# Shaping a nanobody against an acidic face of acyl carrier protein

An acidic protein surface is difficult to bind, because its carboxylates are well solvated and a partner must replace the water it displaces. The acyl carrier protein from Bacteroidota poses this problem at a site where aspartates and glutamate mingle with small nonpolar patches.

Target sequence: MVDKDLFLAGFRDLFDETDPQEIQFETQYKDLEEWSSLTVLSLIVHFEDNYKVKLSPVNIQESSTVDDLYKLIV

Starting nanobody: EVQLVESGGGLVQAGGSLGLSCSASGLTSNYDVRGWYRQAPGKQREFVARISFNGRTKYADTVKGRFTISRDNAKNTVYLQMNSLKPEDTAVYYCSSLDTSNDNYWGQGTLVTVSS

The two are predicted to dock like this:
């Protein structure tokens, strides 16, 4: 079981320019200004490397919040 | 209770160097993002640098290349090495900690004065 706080800290770390305070579990992460094809790739790699979960385009399309992404791991 | 205590401030000549430290107590985890901010007289507080729990750093453009943030998780301490100081770096420097509950903690600040 993945520690929820560790997940959030790791997710914040995917963004170079975004103030981490803007990134919470209820944040609609696709609305972040830094959300781009680069961050999509980083997210996919992060999930596979750290959780052994292969994120699909459908997973990303159907999720809206950071919490939605966390639930794909548990 | 979470407490942050800055130290290392003082008076330094332009072109000189100064190191700041920030000790933390009461933190419940090491997943926080630690940062440094500064406020000059008559100006708004501005971002200087931050460091994630994994050591990833970001700097304000005005300090990039001159300032270095680092952290020692074993000591719950964050450092700001300031080189090539300019009079415009004069400010009260505050350290911060942002936890995963989105609570943001601040120190009381330490004054850095850079004279020409």
């Amino acid at each position: 079981m993945v520690d929820k706080d560790l997940f959030l800290a790791g997710f914040r770390d995917l963004f170079d320019e975004t103030d981490p305070q803007e990134i919470q579990f209820e944040t609609q992460y696709k609305d972040l200004e830094e959300w781009s094809s680069l961050t999509v790739l980083s997210l996919i790699v992060h999930f596979e490397d750290n959780y052994k979960v292969k994120l699909s385009p459908v997973n990303i399309q159907e999720s809206s919040t950071v919490d939605d992404l966390y639930k794909l791991i548990v | 209770e979470v407490q942050l205590v800055e130290s290392g401030g003082g008076l330094v000549q332009a072109g000189g160097s100064l190191g700041l430290s920030c000790s933390a107590s009461g933190l419940t985890s090491n997943y926080d993002v630690r940062g440094w901010y500064r406020q000059a007289p008559g100006k708004q507080r501005e971002f200087v640098a931050r460091i994630s729990f994994n050591g990833r750093t970001k700097y304000a453009d005005t300090v990039k290349g001159r300032f270095t943030i680092s952290r020692d998780n074993a000591k719950n301490t964050v450092y700001l090495q300031m080189n090539s100081l300019k009079p415009e770096d004069t400010a009260v420097y505050y350290c911060s900690s942002l936890d995963t509950s989105n609570d943001n903690y601040w120190g009381q600040g330490t004054l850095v004065t850079v004279s020409s």

All structures and binding outcomes here are computed predictions, with no measurements behind them. Numbering is sequential along each chain, without an antibody scheme. Each step changes binder residues in the working design, the best so far, and is compared with it.

## S52T and K58L

In CDR2, S52 hydrogen-bonds to target D13, and K58 forms a salt bridge with target E17. Changing them to threonine and leucine is predicted to weaken binding greatly, and no reliable complex emerges. Leucine cannot pair with a carboxylate, which may contribute.

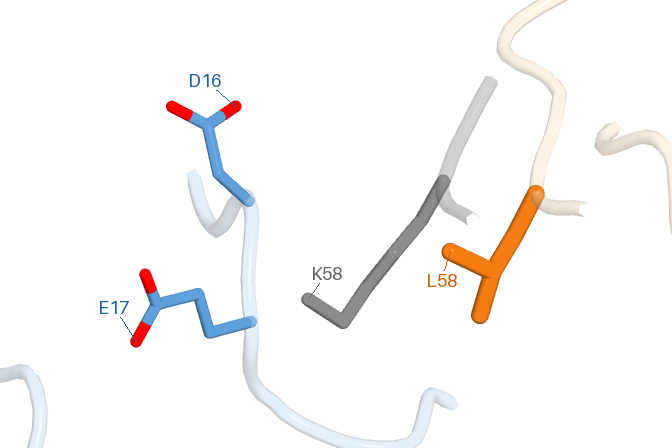
K58L near target D16 and E17, with the old side chain gray, the new one orange and target residues blue. Throughout, dashed lines are the polar contacts of just the one model drawn; a bond that most other predictions lack is treated as absent in the text.

## S52R, F53I, R56H and D99Q

Binder S52 bonds to target D13, F53 covers L6, A9 and G10, R56 pairs with D13 and D16, and the D99 backbone bonds to R12. Predicted affinity decreases sharply. The binding mode becomes uncertain, though lost aromatic surface and salt bridges are plausible costs.

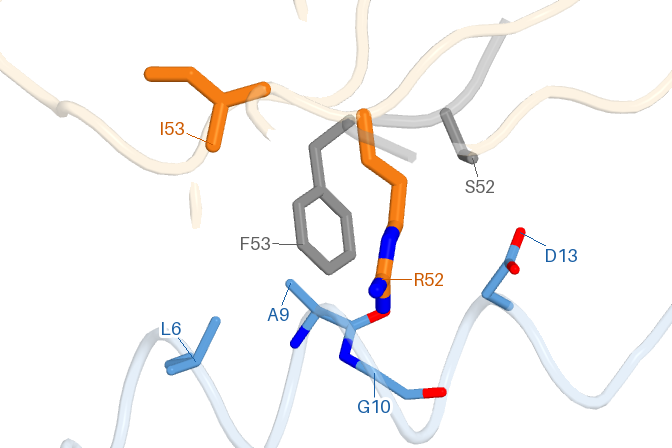
S52R and F53I beside target L6, A9, G10 and D13.

## Y31D, F53L, K58E and L98A

Y31 rests against target D5 and L6, and L98 against target P20 and Q21, while F53 covers the target helix and K58 pairs with E17. Predicted binding is greatly reduced, without a dependable structure. The added carboxylates probably repel this acidic surface.

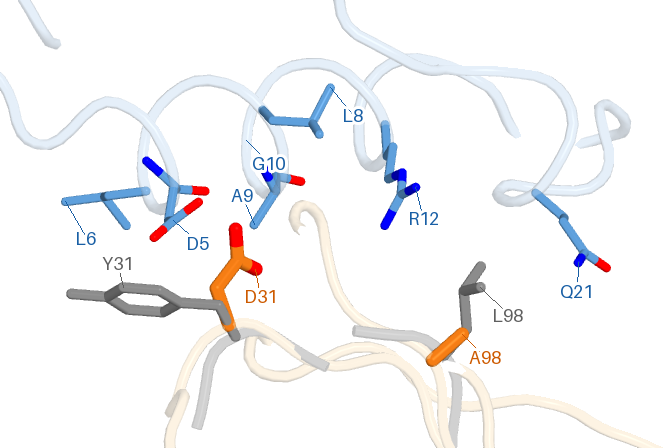
L98A and Y31D, overlaid on the earlier pose, near target D5, L6, R12 and Q21.

## R56K and D99S

R56 forms salt bridges with target D13 and D16, whereas D99 reaches target R12 through its backbone. This step is predicted to strengthen binding, and both changes enter the working design.

K56 keeps the D16 salt bridge and bonds to the backbones of target D13 and F15. S99 retains the R12 bond, although binder T100 loses contact with target L8. A better-fitting cation or the removal of a negative charge could each account for the gain.

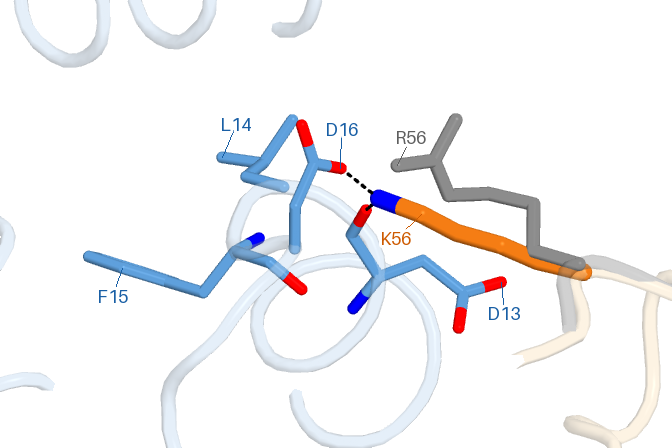
R56K beside target D13, F15 and D16.

## V33A and S99D

V33 touches target P20, and the S99 backbone bonds to target R12. Together the changes are predicted to impair binding severely, leaving the binder's placement unresolved. Because the starting design accommodates D99, suspicion falls on the smaller side chain at 33, although it is not tested alone.

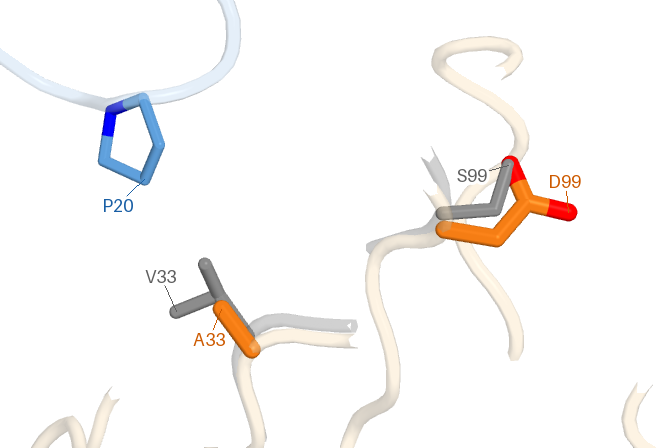
V33A and S99D, shown with target P20.

## R50G and K56L

R50 bonds to the backbone of target T18 and lies against P20, while K56 engages target D13, F15 and D16. Predicted affinity falls steeply, and no credible arrangement remains. Removing two cationic hydrogen-bond donors likely leaves the acidic loop short of partners.

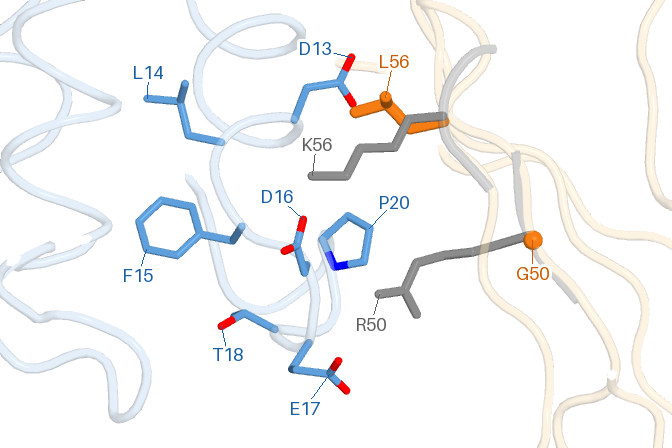
K56L and R50G, overlaid on the earlier pose, near target D13, D16, T18 and P20.

## Y31K and K56W

Y31 contacts target D5 and L6, and K56 pairs with target D16. Predicted binding is much weaker, and the geometry is uncertain. A new charge at 31 apparently cannot offset losing the ring there and the lysine at 56.

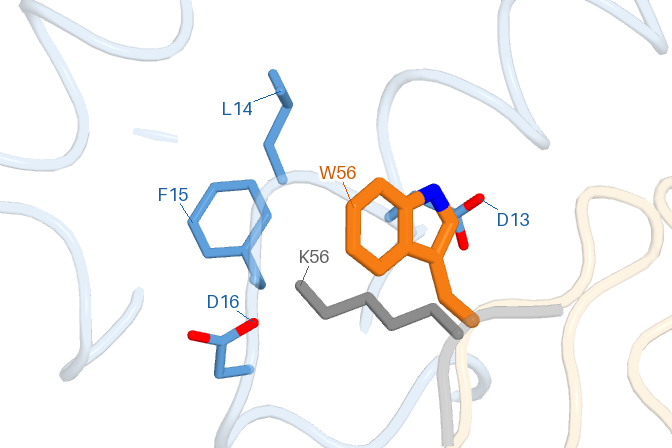
K56W beside target D13, F15 and D16.

## R50Y and N104L

Both original residues make hydrogen bonds, R50 to the target's T18 backbone and N104 to its Q21. Replacing them is predicted to weaken binding greatly. With no trustworthy model, the loss of these bonds is only a possible explanation.

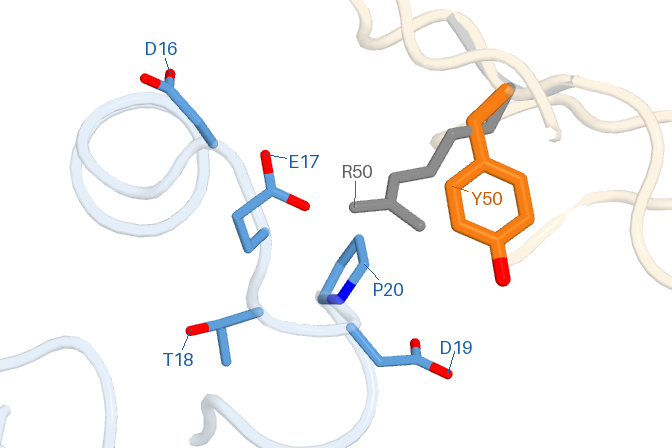
R50Y, overlaid on the earlier pose, near target D16, T18 and P20.

## V33T, S52H, N54L and N104Q

V33 touches target P20, S52 and N54 both bond to target D13, and N104 bonds to target Q21. Predicted affinity increases, and all four changes are carried forward.

H52 bonds to the backbones of target R12 and F15 and nestles against R12, D13 and P20. L54 lies against target D13, which now bonds to the binder backbone at 54, 55 and 56. T33 preserves the P20 contact, while Q104 only grazes Q21. Binder R50 gains a bond to the D16 backbone, but K56 gives up its bonds to the target backbone and F53 leaves G10. The reorganized CDR2 network plausibly explains the gain, though no single change can claim it.

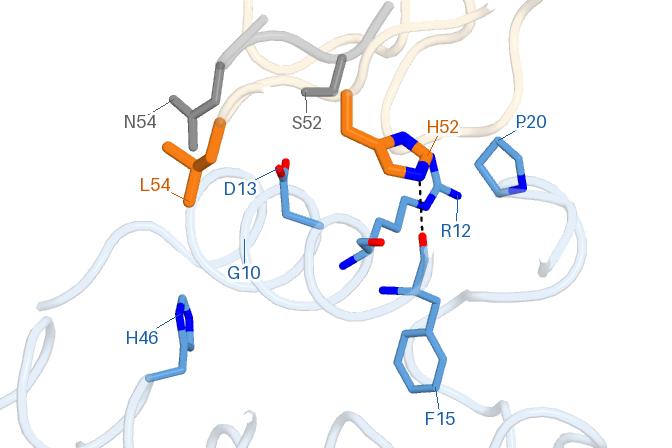
S52H and N54L among target R12, D13, F15 and P20.

## H52Y and T57H

H52 bridges the backbones of target R12 and F15, while T57 merely brushes target D16. Predicted binding is greatly reduced.

Y52 still touches R12 and D13 but makes neither hydrogen bond, and H57 finds no lasting partner. Binder R50 and G55 also lose their hydrogen bonds, although Y31 gains target D3 and L54 gains G10. Tyrosine probably cannot reproduce the geometry of the smaller imidazole.

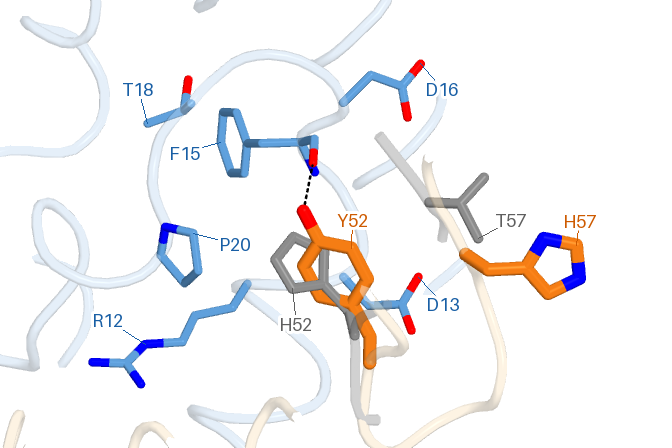
H52Y and T57H near target R12, D13, F15 and D16.

## H52S, L54S, S99D and Q104E

H52 bonds to target R12 and F15, L54 meets D13, S99 bonds to R12, and Q104 skims Q21. This combination is predicted to impair binding.

Both new serines bond to target D13, D99 keeps the R12 bond, and binder R50 gains a salt bridge with target D19. However, the histidine's bonds disappear, as do those from the binder backbone at 55 and 56. Small hydroxyl groups seem an incomplete substitute, and the added acids may also be costly.

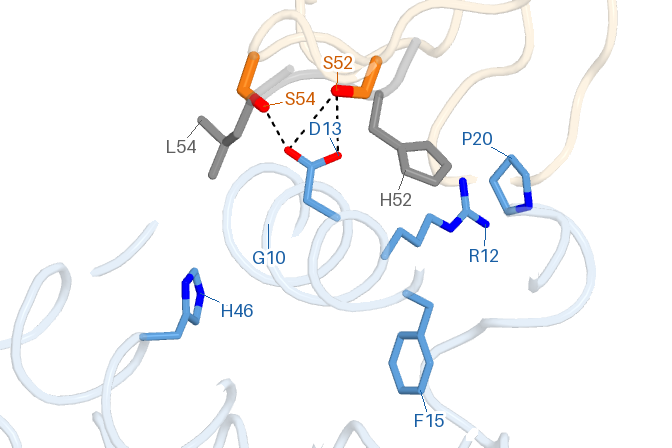
H52S and L54S among target R12, D13, F15 and P20.

## Y31R and R50S

Y31 sits against target D5 and L6, and R50 bonds to the backbones of target D16 and T18. A large decrease in predicted affinity follows, with no well-defined complex. Serine is probably too short to reach the loop, and the lost ring may matter too.

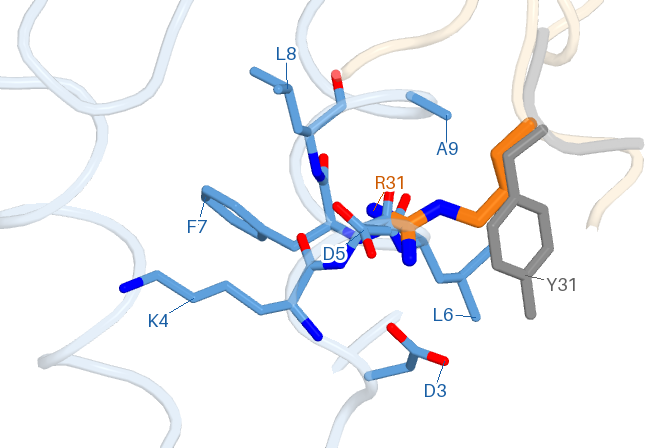
Y31R, overlaid on the earlier pose, near target D3, D5, L6 and A9.

## H52W and T100D

H52 fits against target R12, D13 and P20, while T100 bonds to target D5 and touches L8 and A9. The pair is predicted to weaken binding severely, and its orientation is unresolved. Tryptophan may crowd the site, and aspartate would face another carboxylate.

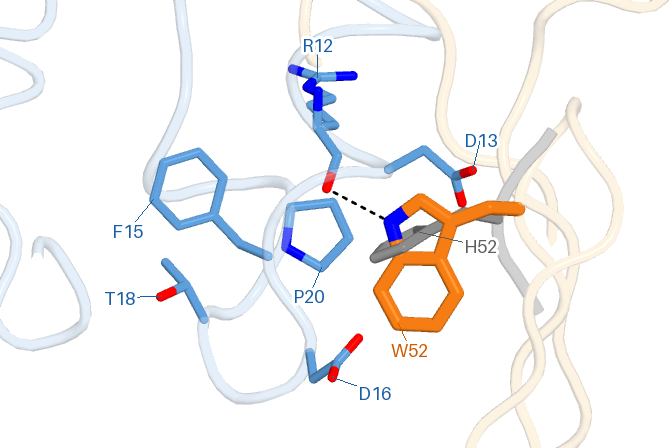
H52W among target R12, D13, F15 and P20.

## G55L and S99G

Both residues use their backbones, G55 to bond to target D13 and S99 to target R12. Predicted binding drops sharply, without a convincing structure. Side-chain contacts do not explain this, but exchanging glycines may alter the conformations the loops prefer.

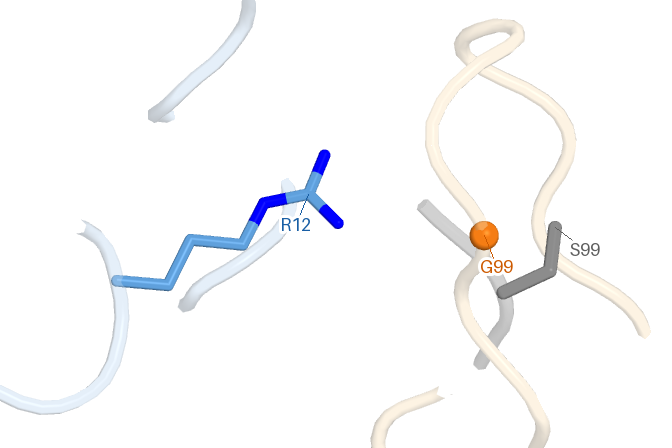
S99G beside target R12.

## Y31E and L54R

Y31 lies over target D5 and L6, and L54 against target D13. The changes are predicted to impair binding greatly, and the binder cannot be placed reliably. Glutamate near D5 is a likely liability, though arginine's effect cannot be separated.

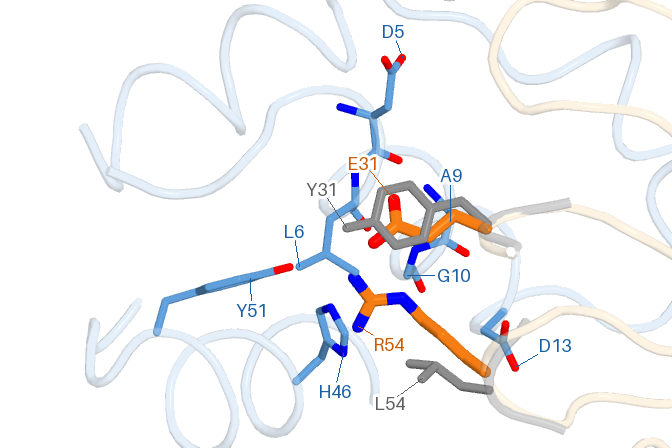
L54R and Y31E, overlaid on the earlier pose, near target D5, L6, D13 and H46.

## S29N and N30G

Neither S29 nor N30 in CDR1 touches the target consistently. Predicted binding is improved, and both changes join the working design. N29 only brushes target D5, and G30 has no regular partner. Contacts therefore leave the gain unexplained, although glycine might ease the turn before binder Y31.

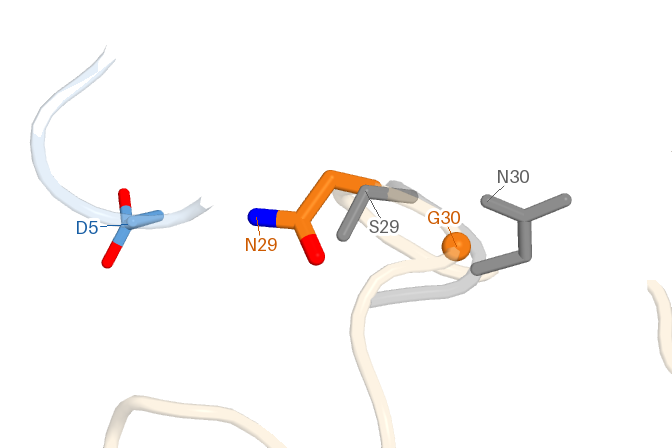
S29N and N30G near target D5.

## K56Q and N102V

K56 lies along target D13 and D16, while N102 bonds to target R12 and the Q21 backbone and touches Q24. Predicted affinity decreases greatly, and no dependable binding mode remains. Valine's inability to form side-chain hydrogen bonds and the lost positive charge may both contribute.

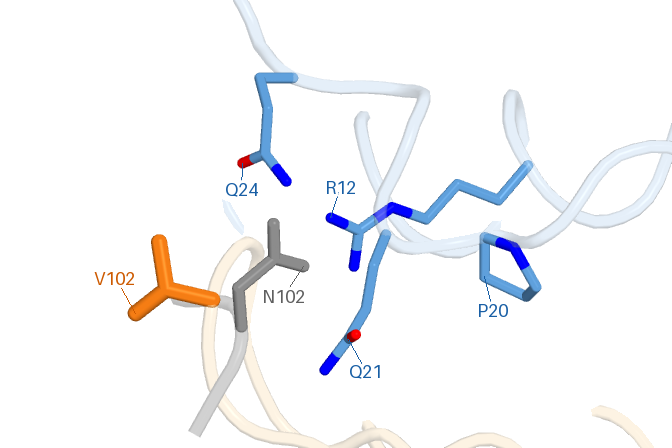
N102V among target R12, P20, Q21 and Q24.

## The accumulated changes

The best design overall carries S29N, N30G, V33T, S52H, N54L, R56K, D99S and N104Q, and its predicted binding is greatly improved over the start.

Final sequence: EVQLVESGGGLVQAGGSLGLSCSASGLTNGYDTRGWYRQAPGKQREFVARIHFLGKTKYADTVKGRFTISRDNAKNTVYLQMNSLKPEDTAVYYCSSLSTSNDQYWGQGTLVTVSS

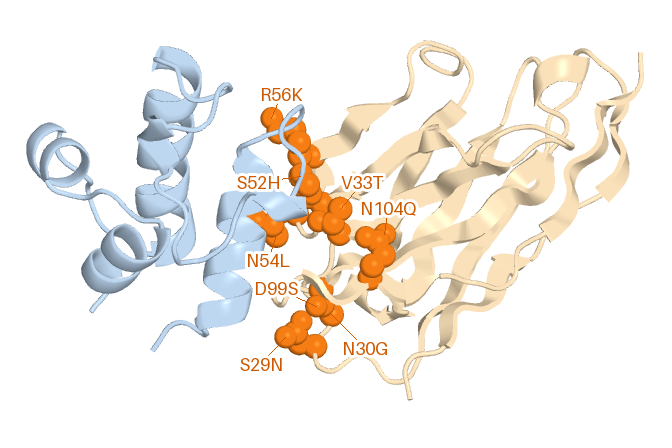
The final complex, with the target pale blue, the binder pale orange and side chains that differ from the start as orange spheres.

## What this target asks of a binder

The predictions favor a CDR2 that surrounds target D13 with backbone hydrogen bonds from positions 53 to 56, with histidine at 52 reaching the target backbone. Binder R50, K56 and K58 supply cationic side chains along the acidic loop. Aromatic Y31 and F53 cover the target helix around L6 and A9, while T33 and L98 meet target P20. In CDR3, polar T100 and N102 bond to target D5, R12 and Q21.

Variants that add acidic residues, remove the CDR2 cations, replace Y31 or G55, or place a larger ring at 52 all have reduced predicted binding. Because the changes come in groups, these preferences remain inferences about individual positions.